A tyrosine at the very end of the target's chain stands out in this site, because all three binding loops of the starting nanobody (VHH) gather around it. The target is a DUF1904 family protein from Catenovulum. Every structure here is predicted, and every shift in binding is a model's judgment of those structures, with nothing measured.

Target sequence: MPHLRLYAVPEEAAVAASETLLPKLAEIVDCPLDYFTLQLVNSTFYSAGKKVCGEPYIDVHWFAREQAVQDKFAACVQEFFLPYFSGQDITCVFTTLEGKDYYENGVHY

Starting nanobody, numbered sequentially along the chain: EVQLVESGGGLVQAGGSLRLSCVASGIDRDLLLVAWYRQPPGNERDWVATIWRSRLYYADSVKGRFTVSRDNAKNTLYLQMNSLEPEDTATYYCWDEVDNIWGQGTLVTVSS

Structure prediction before any mutation:
């Protein structure tokens, strides 16, 4: 159930991530690849009353694992996206899913 | 408080079979996302099989030999292990991913 949302990321990077990043992440987590979803989220950024270019932001919602696994996951994400950006910070944030708050077909986990 | 307890491990000859059980207590929901892992002596834990709602997943090393199942009425996860090989020797753990709860493990030893 790792749900990855990509903001301010080129579509070519999102396509490549779906082919090579996700299998590496599944190996780090030691889980089926089918757990993963990957979205490219179209978004507009604003600062001081003006439209600006966003910096890459990767939002991960998952049933959490140990900090060591999370650190490896984040490092893998950083390494993958780094070549697509020059001089920009890459942000990766994790949000823990709680089973009672996660519904599928009207039934929570 | 949810607790998982594995049982059914033991010594078996190569080619033999074992059935492991994992009983969940203190649970107020169905076991919708549960797995078996194993830890060979001197190695890290490896994924074996997962039940994700109605979907079943297996590691390549156990496909066709192992079958995972669950009985929600009994809050029990099962692992049927057939055609056992010495490489299957490990401590087997059940895991509830939703609450990140591990069982204590049950040792399986496969002799050649």
């Amino acid at each position: 159930m790792p749900h990855l949302r990509l903001y301010a990321v080129p579509e070519e990077a999102a396509v490549a991530a779906s082919e090579t990043l996700l299998p590496k992440l599944a190996e780090i987590v030691d889980c089926p690849l089918d757990y993963f979803t990957l979205q490219l989220v179209n978004s507009t950024f604003y600062s001081a009353g003006k439209k600006v270019c966003g910096e890459p932001y990767i939002d991960v919602h998952w049933f959490a694992r140990e900090q060591a696994v999370q650190d490896k996951f984040a490092a893998c994400v950083q390494e993958f996206f780094l070549p697509y950006f020059s001089g920009q910070d890459i942000t990766c944030v994790f949000t823990t899913l709680e089973g009672k708050d996660y519904y599928e077909n009207g039934v929570h986990y | 408080e949810v607790q998982l307890v594995e049982s059914g491990g033991g010594l078996v000859q190569a080619g033999g079979s074992l059935r492991l059980s994992c009983v969940a207590s203190g649970i107020d929901r169905d076991l919708l996302l549960v797995a078996w892992y194993r830890q060979p002596p001197g190695n890290e834990r490896d994924w074996v099989a997962t039940i994700w709602r109605s979907r079943l997943y297996y590691a390549d090393s156990v496909k066709g030999r192992f079958t995972v199942s669950r009985d929600n009425a009994k809050n029990t996860l099962y692992l049927q292990m057939n055609s056992l090989e010495p490489e299957d020797t490990a401590t087997y753990y059940c895991w509830d991913e939703v609450d990140n709860i591990w069982g204590q493990g049950t040792l399986v030893t496969v002799s050649s």

That tyrosine is the target's Tyr109, and the binder's Leu32, Leu33, Trp52, Arg53 and Val98 lie against it. The target's stretch from Asp30 to Tyr35 meets the binder's framework through Tyr37 and Trp47, and its CDR2 through residues including Thr50 and Tyr57. The target's Arg65 faces Trp95 and Glu97 in CDR3. This design is the initial template, and a mutant replaces the template only by improving on it.

Y57W, in CDR2, makes the nanobody less likely to bind, by the model. The original tyrosine rests on the target's Pro32 and Asp34 and hydrogen-bonds to the aspartate. The tryptophan cannot be placed reliably, so a poor fit for the larger ring is only a guess.

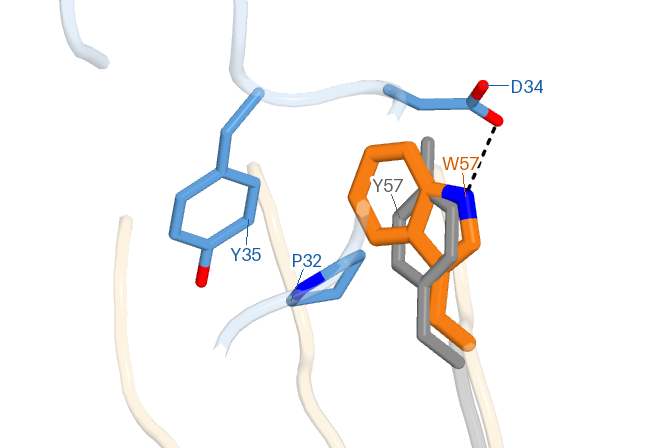
Y57W is shown with the old side chain in gray, the new one in orange and the target's Pro32, Asp34 and Tyr35 in blue. In every panel, a dashed line is a polar contact in that particular model; only those that persist from model to model count as bonds in the text.

E97D, in CDR3, lowers the predicted chance of binding. Glutamate forms a salt bridge with the target's Arg65 while also touching and hydrogen-bonding to its Tyr35. Aspartate, one methylene shorter, keeps only the salt bridge, which suggests that reach matters here as well as charge.

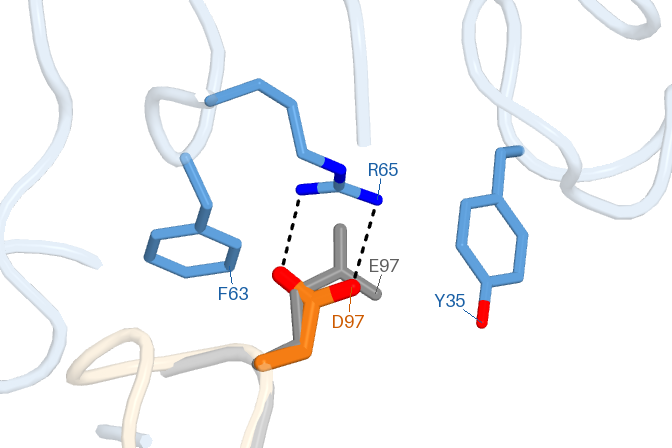
E97D appears with the target's Tyr35, Phe63 and Arg65.

With Y57N, the model again finds binding less likely. Asparagine can form hydrogen bonds, but it has no ring to lay over the target's Pro32 and Asp34. Losing that surface is a plausible cost, although the new side chain's position is too uncertain to confirm it.

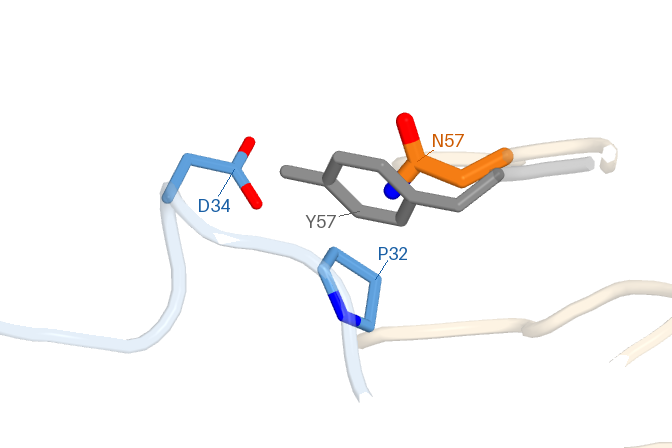
Y57N is drawn beside the target's Pro32 and Asp34.

The CDR2 mutant W52L+R53G is less likely to bind, according to the model. Leucine still touches the target's Met1 and Tyr109, but lacks the tryptophan's contact with Asp34 and its hydrogen bond to Tyr109. Glycine gives up the salt bridge to the target's Glu104, which pairs with the binder's Arg55 instead. Contacts shift elsewhere too, including loss of the hydrogen bond from the binder's Tyr57 to the target's Asp34. This mutant alone cannot apportion the blame.

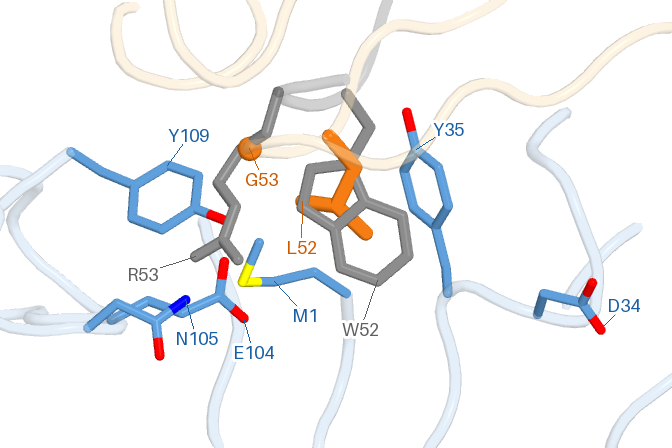
W52L+R53G is shown among the target's Met1, Asp34, Tyr35, Glu104, Asn105 and Tyr109.

T50W, also in CDR2, raises the modelled likelihood of binding and becomes the template. Threonine reaches only the target's Tyr35, whereas tryptophan spreads over Cys31, Pro32 and Tyr35. The binder's Trp47 also gains contact with Cys31, and its Arg53 hydrogen-bonds to the backbone of the target's Val107. Proline and tyrosine make good partners for a broad aromatic face, and the added coverage probably outweighs the packing and hydrogen bond lost at the target's Asp34.

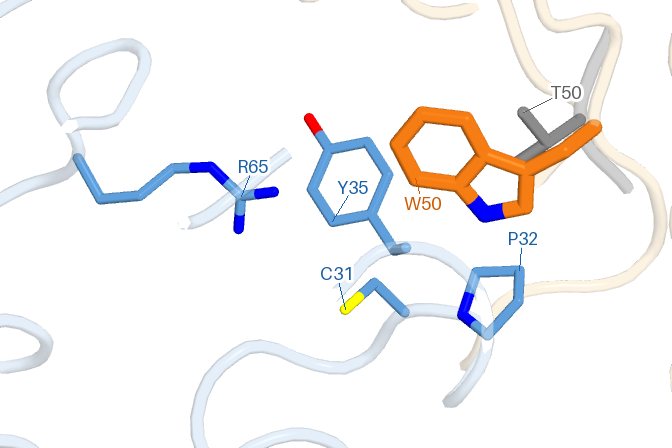
T50W is seen with the target's Cys31, Pro32, Tyr35 and Arg65.

L33A+V98F, spanning CDR1 and CDR3, is predicted to be less likely to bind than the new template. Alanine loses the leucine's hold on the target's Met1, Phe63 and Tyr109. Phenylalanine adds the target's Phe63 and Gly99 to the valine's contact with Tyr109, but the binder's Trp52 no longer hydrogen-bonds to that tyrosine. Bulk on one loop seems not to replace bulk removed from another, though either change could be responsible.

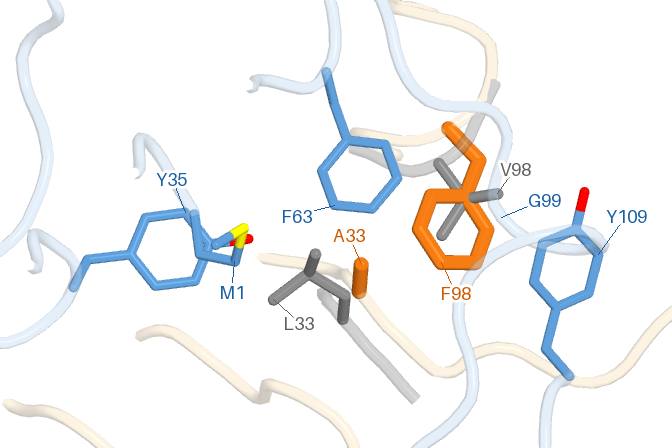
L33A+V98F is pictured with the target's Met1, Tyr35, Phe63, Gly99 and Tyr109.

S54D+W95Y, in CDR2 and CDR3, is more likely to bind by the model, and both changes join T50W in the template. Position 54 makes no lasting contact with the target before or after. Tyrosine at 95 lies against the target's Arg65 as tryptophan does, and adds a hydrogen bond to it, while the binder's Glu97 lets go of the target's Tyr35. The new bond is an attractive explanation, but an indirect contribution from the binder's Asp54 cannot be excluded.

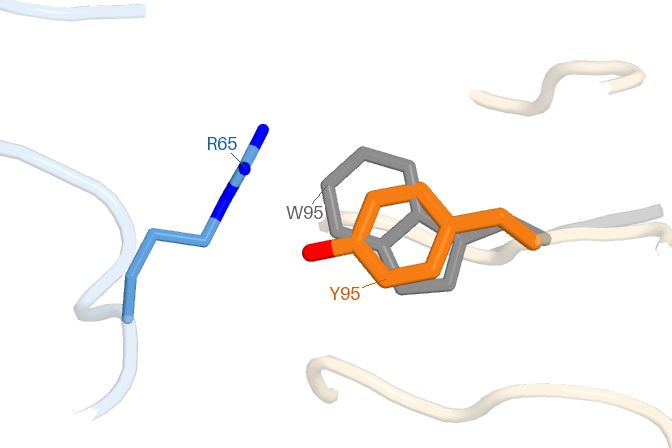
W95Y is shown next to the target's Arg65.

W50Y+R53I, both in CDR2, reduces the computed chance of binding. Tyrosine keeps the tryptophan's contacts with the target's Pro32 and Tyr35, adding Cys31 and a hydrogen bond to Arg65. Isoleucine stays against the target's Glu104 and Tyr109, but loses the arginine's salt bridge to Glu104 and its hydrogen bond to the Val107 backbone. The smaller ring or a branched, nonpolar group beside an acid could be the cost, and the pair does not separate them.

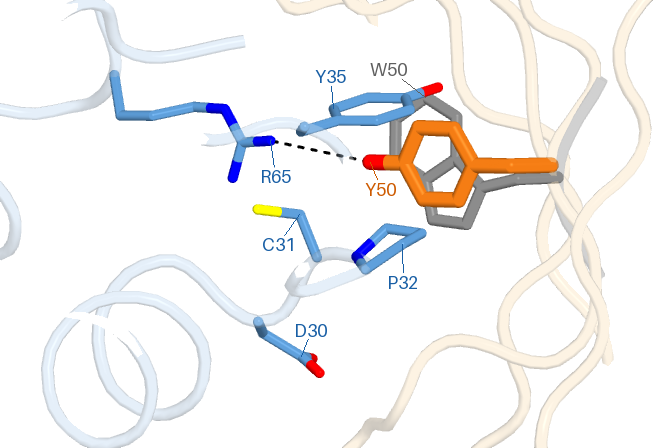
W50Y appears with the target's Asp30, Cys31, Pro32, Tyr35 and Arg65.

L32H, in CDR1, leaves predicted binding about as likely as before, so the template keeps leucine. Both side chains lean on the target's Tyr109, and this contact apparently tolerates a more polar partner.

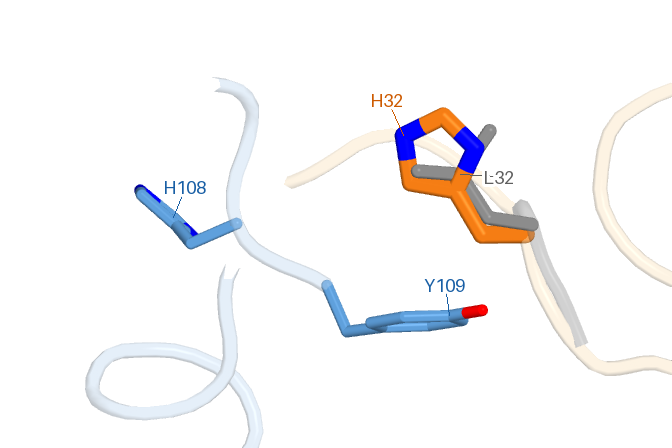
L32H is drawn with the target's His108 and Tyr109.

After R29H, in the same loop, the model considers the nanobody less likely to bind. Arginine and histidine alike only graze the target's Tyr109, so their direct contacts do not explain the result. The binder's Val98 comes away from that tyrosine, which may point to an indirect effect on how the loops sit.

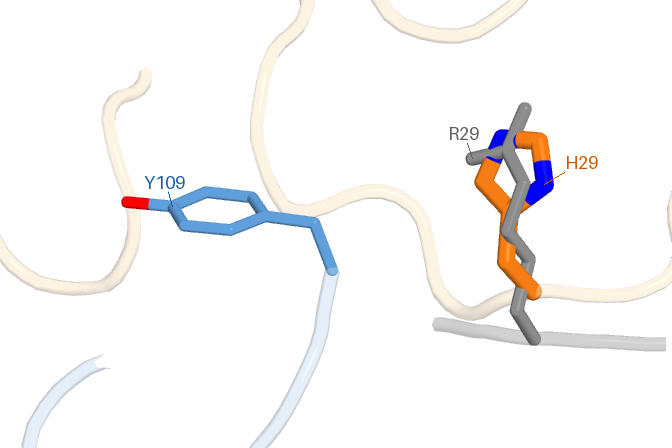
R29H is shown with the target's Tyr109.

R55L+Y57A, in CDR2, makes binding far less likely in the model. Neither residue at 55 engages the target consistently, whereas alanine at 57 removes a ring lying across the target's Pro32, Asp34 and Tyr35. The binder's Trp47 also loses its packing against the target's Asp30 and Cys31. Given the earlier replacements of Tyr57, the missing ring is the likelier cause, although R55L may contribute.

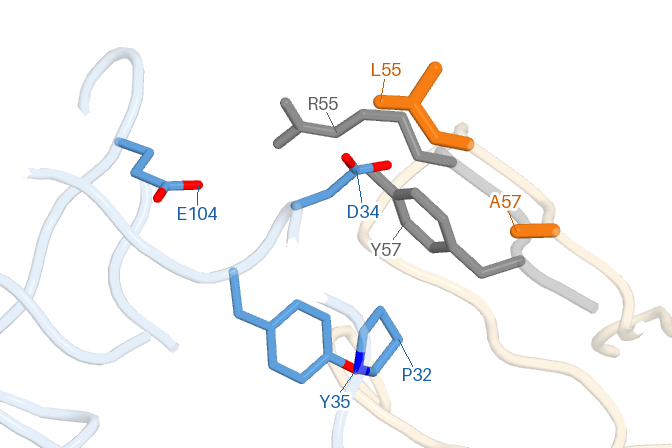
R55L+Y57A is viewed with the target's Pro32, Asp34, Tyr35 and Glu104.

L32Y makes no appreciable difference to the predicted likelihood of binding and is not carried forward. Tyrosine retains the leucine's contact with the target's Tyr109 and extends to Val107. Together with the histidine result, this suggests a permissive CDR1 position where extra surface earns little.

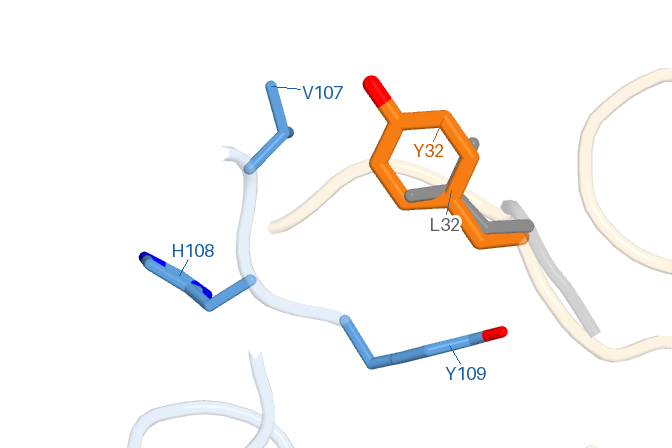
L32Y appears alongside the target's Val107, His108 and Tyr109.

E97K leaves the nanobody far less likely to bind, by the model. In the template, this CDR3 glutamate pairs with the target's Arg65, touches Phe63 and hydrogen-bonds to the backbone of Met1. Lysine keeps only the Phe63 contact and brings a positive charge close to Arg65, while the binder's Tyr95 stops packing against that arginine. Turning attraction into repulsion probably accounts for much of the drop.

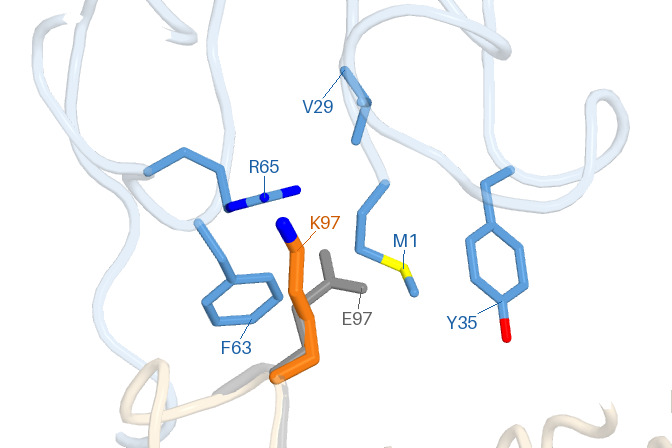
E97K is shown amid the target's Met1, Val29, Tyr35, Phe63 and Arg65.

The CDR2 mutant R53N is about as likely to bind as the template in the model's estimate, and is not kept. Arginine lies along the target's Glu104, Val107 and Tyr109, with a salt bridge to the first and a hydrogen bond to the backbone of the second. Asparagine offers just a hydrogen bond to Glu104. The arginine's contacts thus seem to bring little net benefit, perhaps because pinning down a long, charged side chain has its own cost.

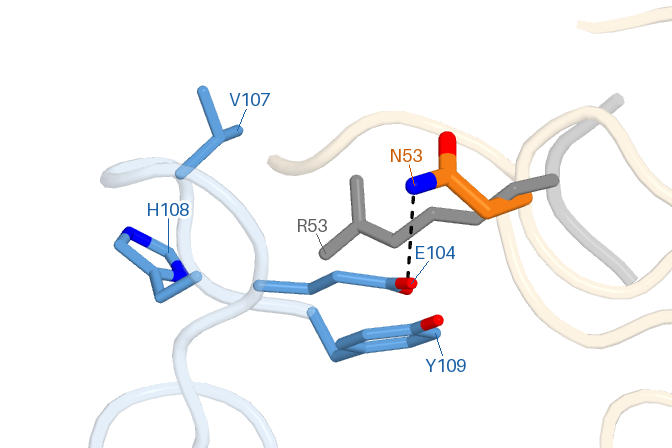
R53N is pictured with the target's Glu104, Val107, His108 and Tyr109.

For L33I+N100D, in CDR1 and CDR3, the predicted chance of binding falls. Isoleucine holds on to the target's Phe63 and Tyr109 but misses Met1 and Tyr35, which leucine reaches. Aspartate settles against the target's Arg65, which asparagine only brushes, and the binder's Val98 loses contact with Tyr109. Branching closer to the backbone may fit position 33 poorly, but neither change is tested alone.

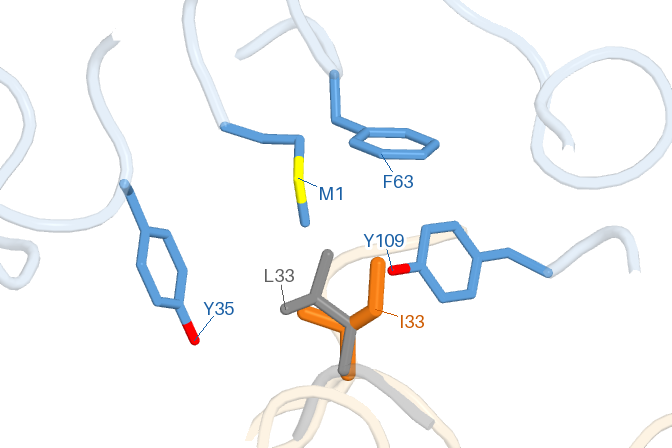
L33I is drawn among the target's Met1, Tyr35, Phe63 and Tyr109.

R53G on its own makes the nanobody more likely to bind, by the model, and enters the template. The arginine's contacts with the target's Glu104 and Val107 disappear, and the glycine backbone hydrogen-bonds to Tyr109. The binder's Trp52 now reaches the target's His3, Trp47 bonds to the target's Cys31 backbone, and Glu97 trades its bond to the target's Met1 for one to Tyr35. Glycine may let CDR2 settle in a way that asparagine does not. The result also casts suspicion on W52L in the earlier pair, although the template there is different.

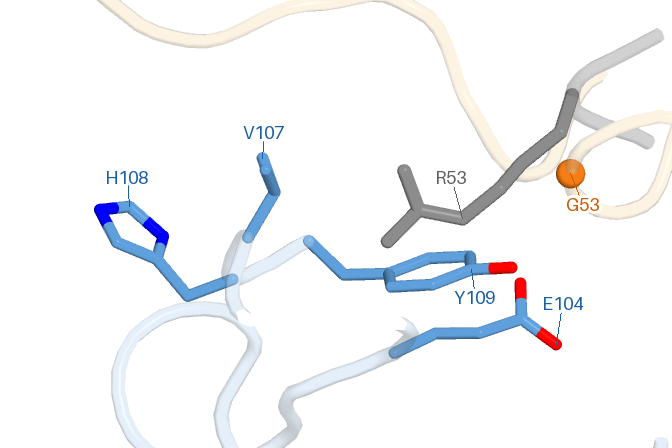
R53G is shown with the target's Glu104, Val107, His108 and Tyr109.

The best design overall is T50W+R53G+S54D+W95Y. The model finds it far more likely to bind than the starting nanobody and is confident in its predicted interface.

Final sequence: EVQLVESGGGLVQAGGSLRLSCVASGIDRDLLLVAWYRQPPGNERDWVAWIWGDRLYYADSVKGRFTVSRDNAKNTLYLQMNSLEPEDTATYYCYDEVDNIWGQGTLVTVSS

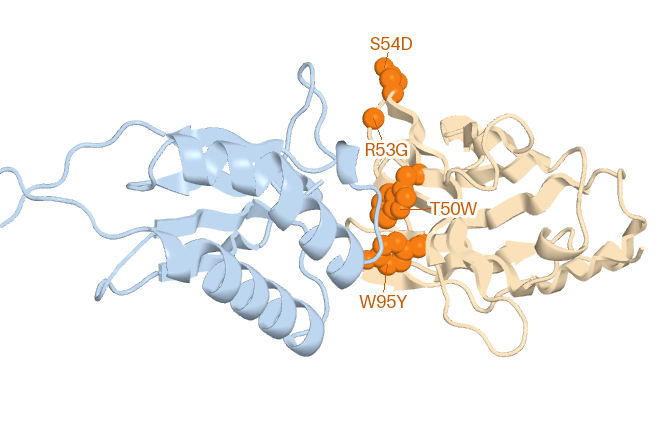
The whole final complex has the target in pale blue and the binder in pale orange, with side chains that differ from the start as orange spheres.

The predictions favor a binder that covers the target's Asp30 to Tyr35 stretch with aromatic side chains: Tyr37 and Trp47 from the framework, and Trp50 and Tyr57 from CDR2. Single changes support tryptophan over threonine at 50, and tyrosine over tryptophan or asparagine at 57, while the framework pair is untested. Opposite the target's Arg65, they favor an acid with glutamate's reach at binder position 97. A hydrogen-bonding tyrosine at 95 suits the same arginine, though its benefit is seen only together with S54D.

Around the target's Met1, Phe63 and Tyr109, the favored binder keeps the hydrophobic Leu33, Trp52 and Val98, with the caution that the evidence for each comes from paired changes. Binder position 53 does best as glycine, offering its backbone to Tyr109, and in the final design the binder's Arg55 supplies the salt bridge to the target's Glu104. Binder position 32 accepts leucine, histidine or tyrosine about equally, whereas 29 prefers arginine to histidine despite scant contact. Above all, the predictions argue against a positive charge at 97 and against giving up the tyrosine ring at 57.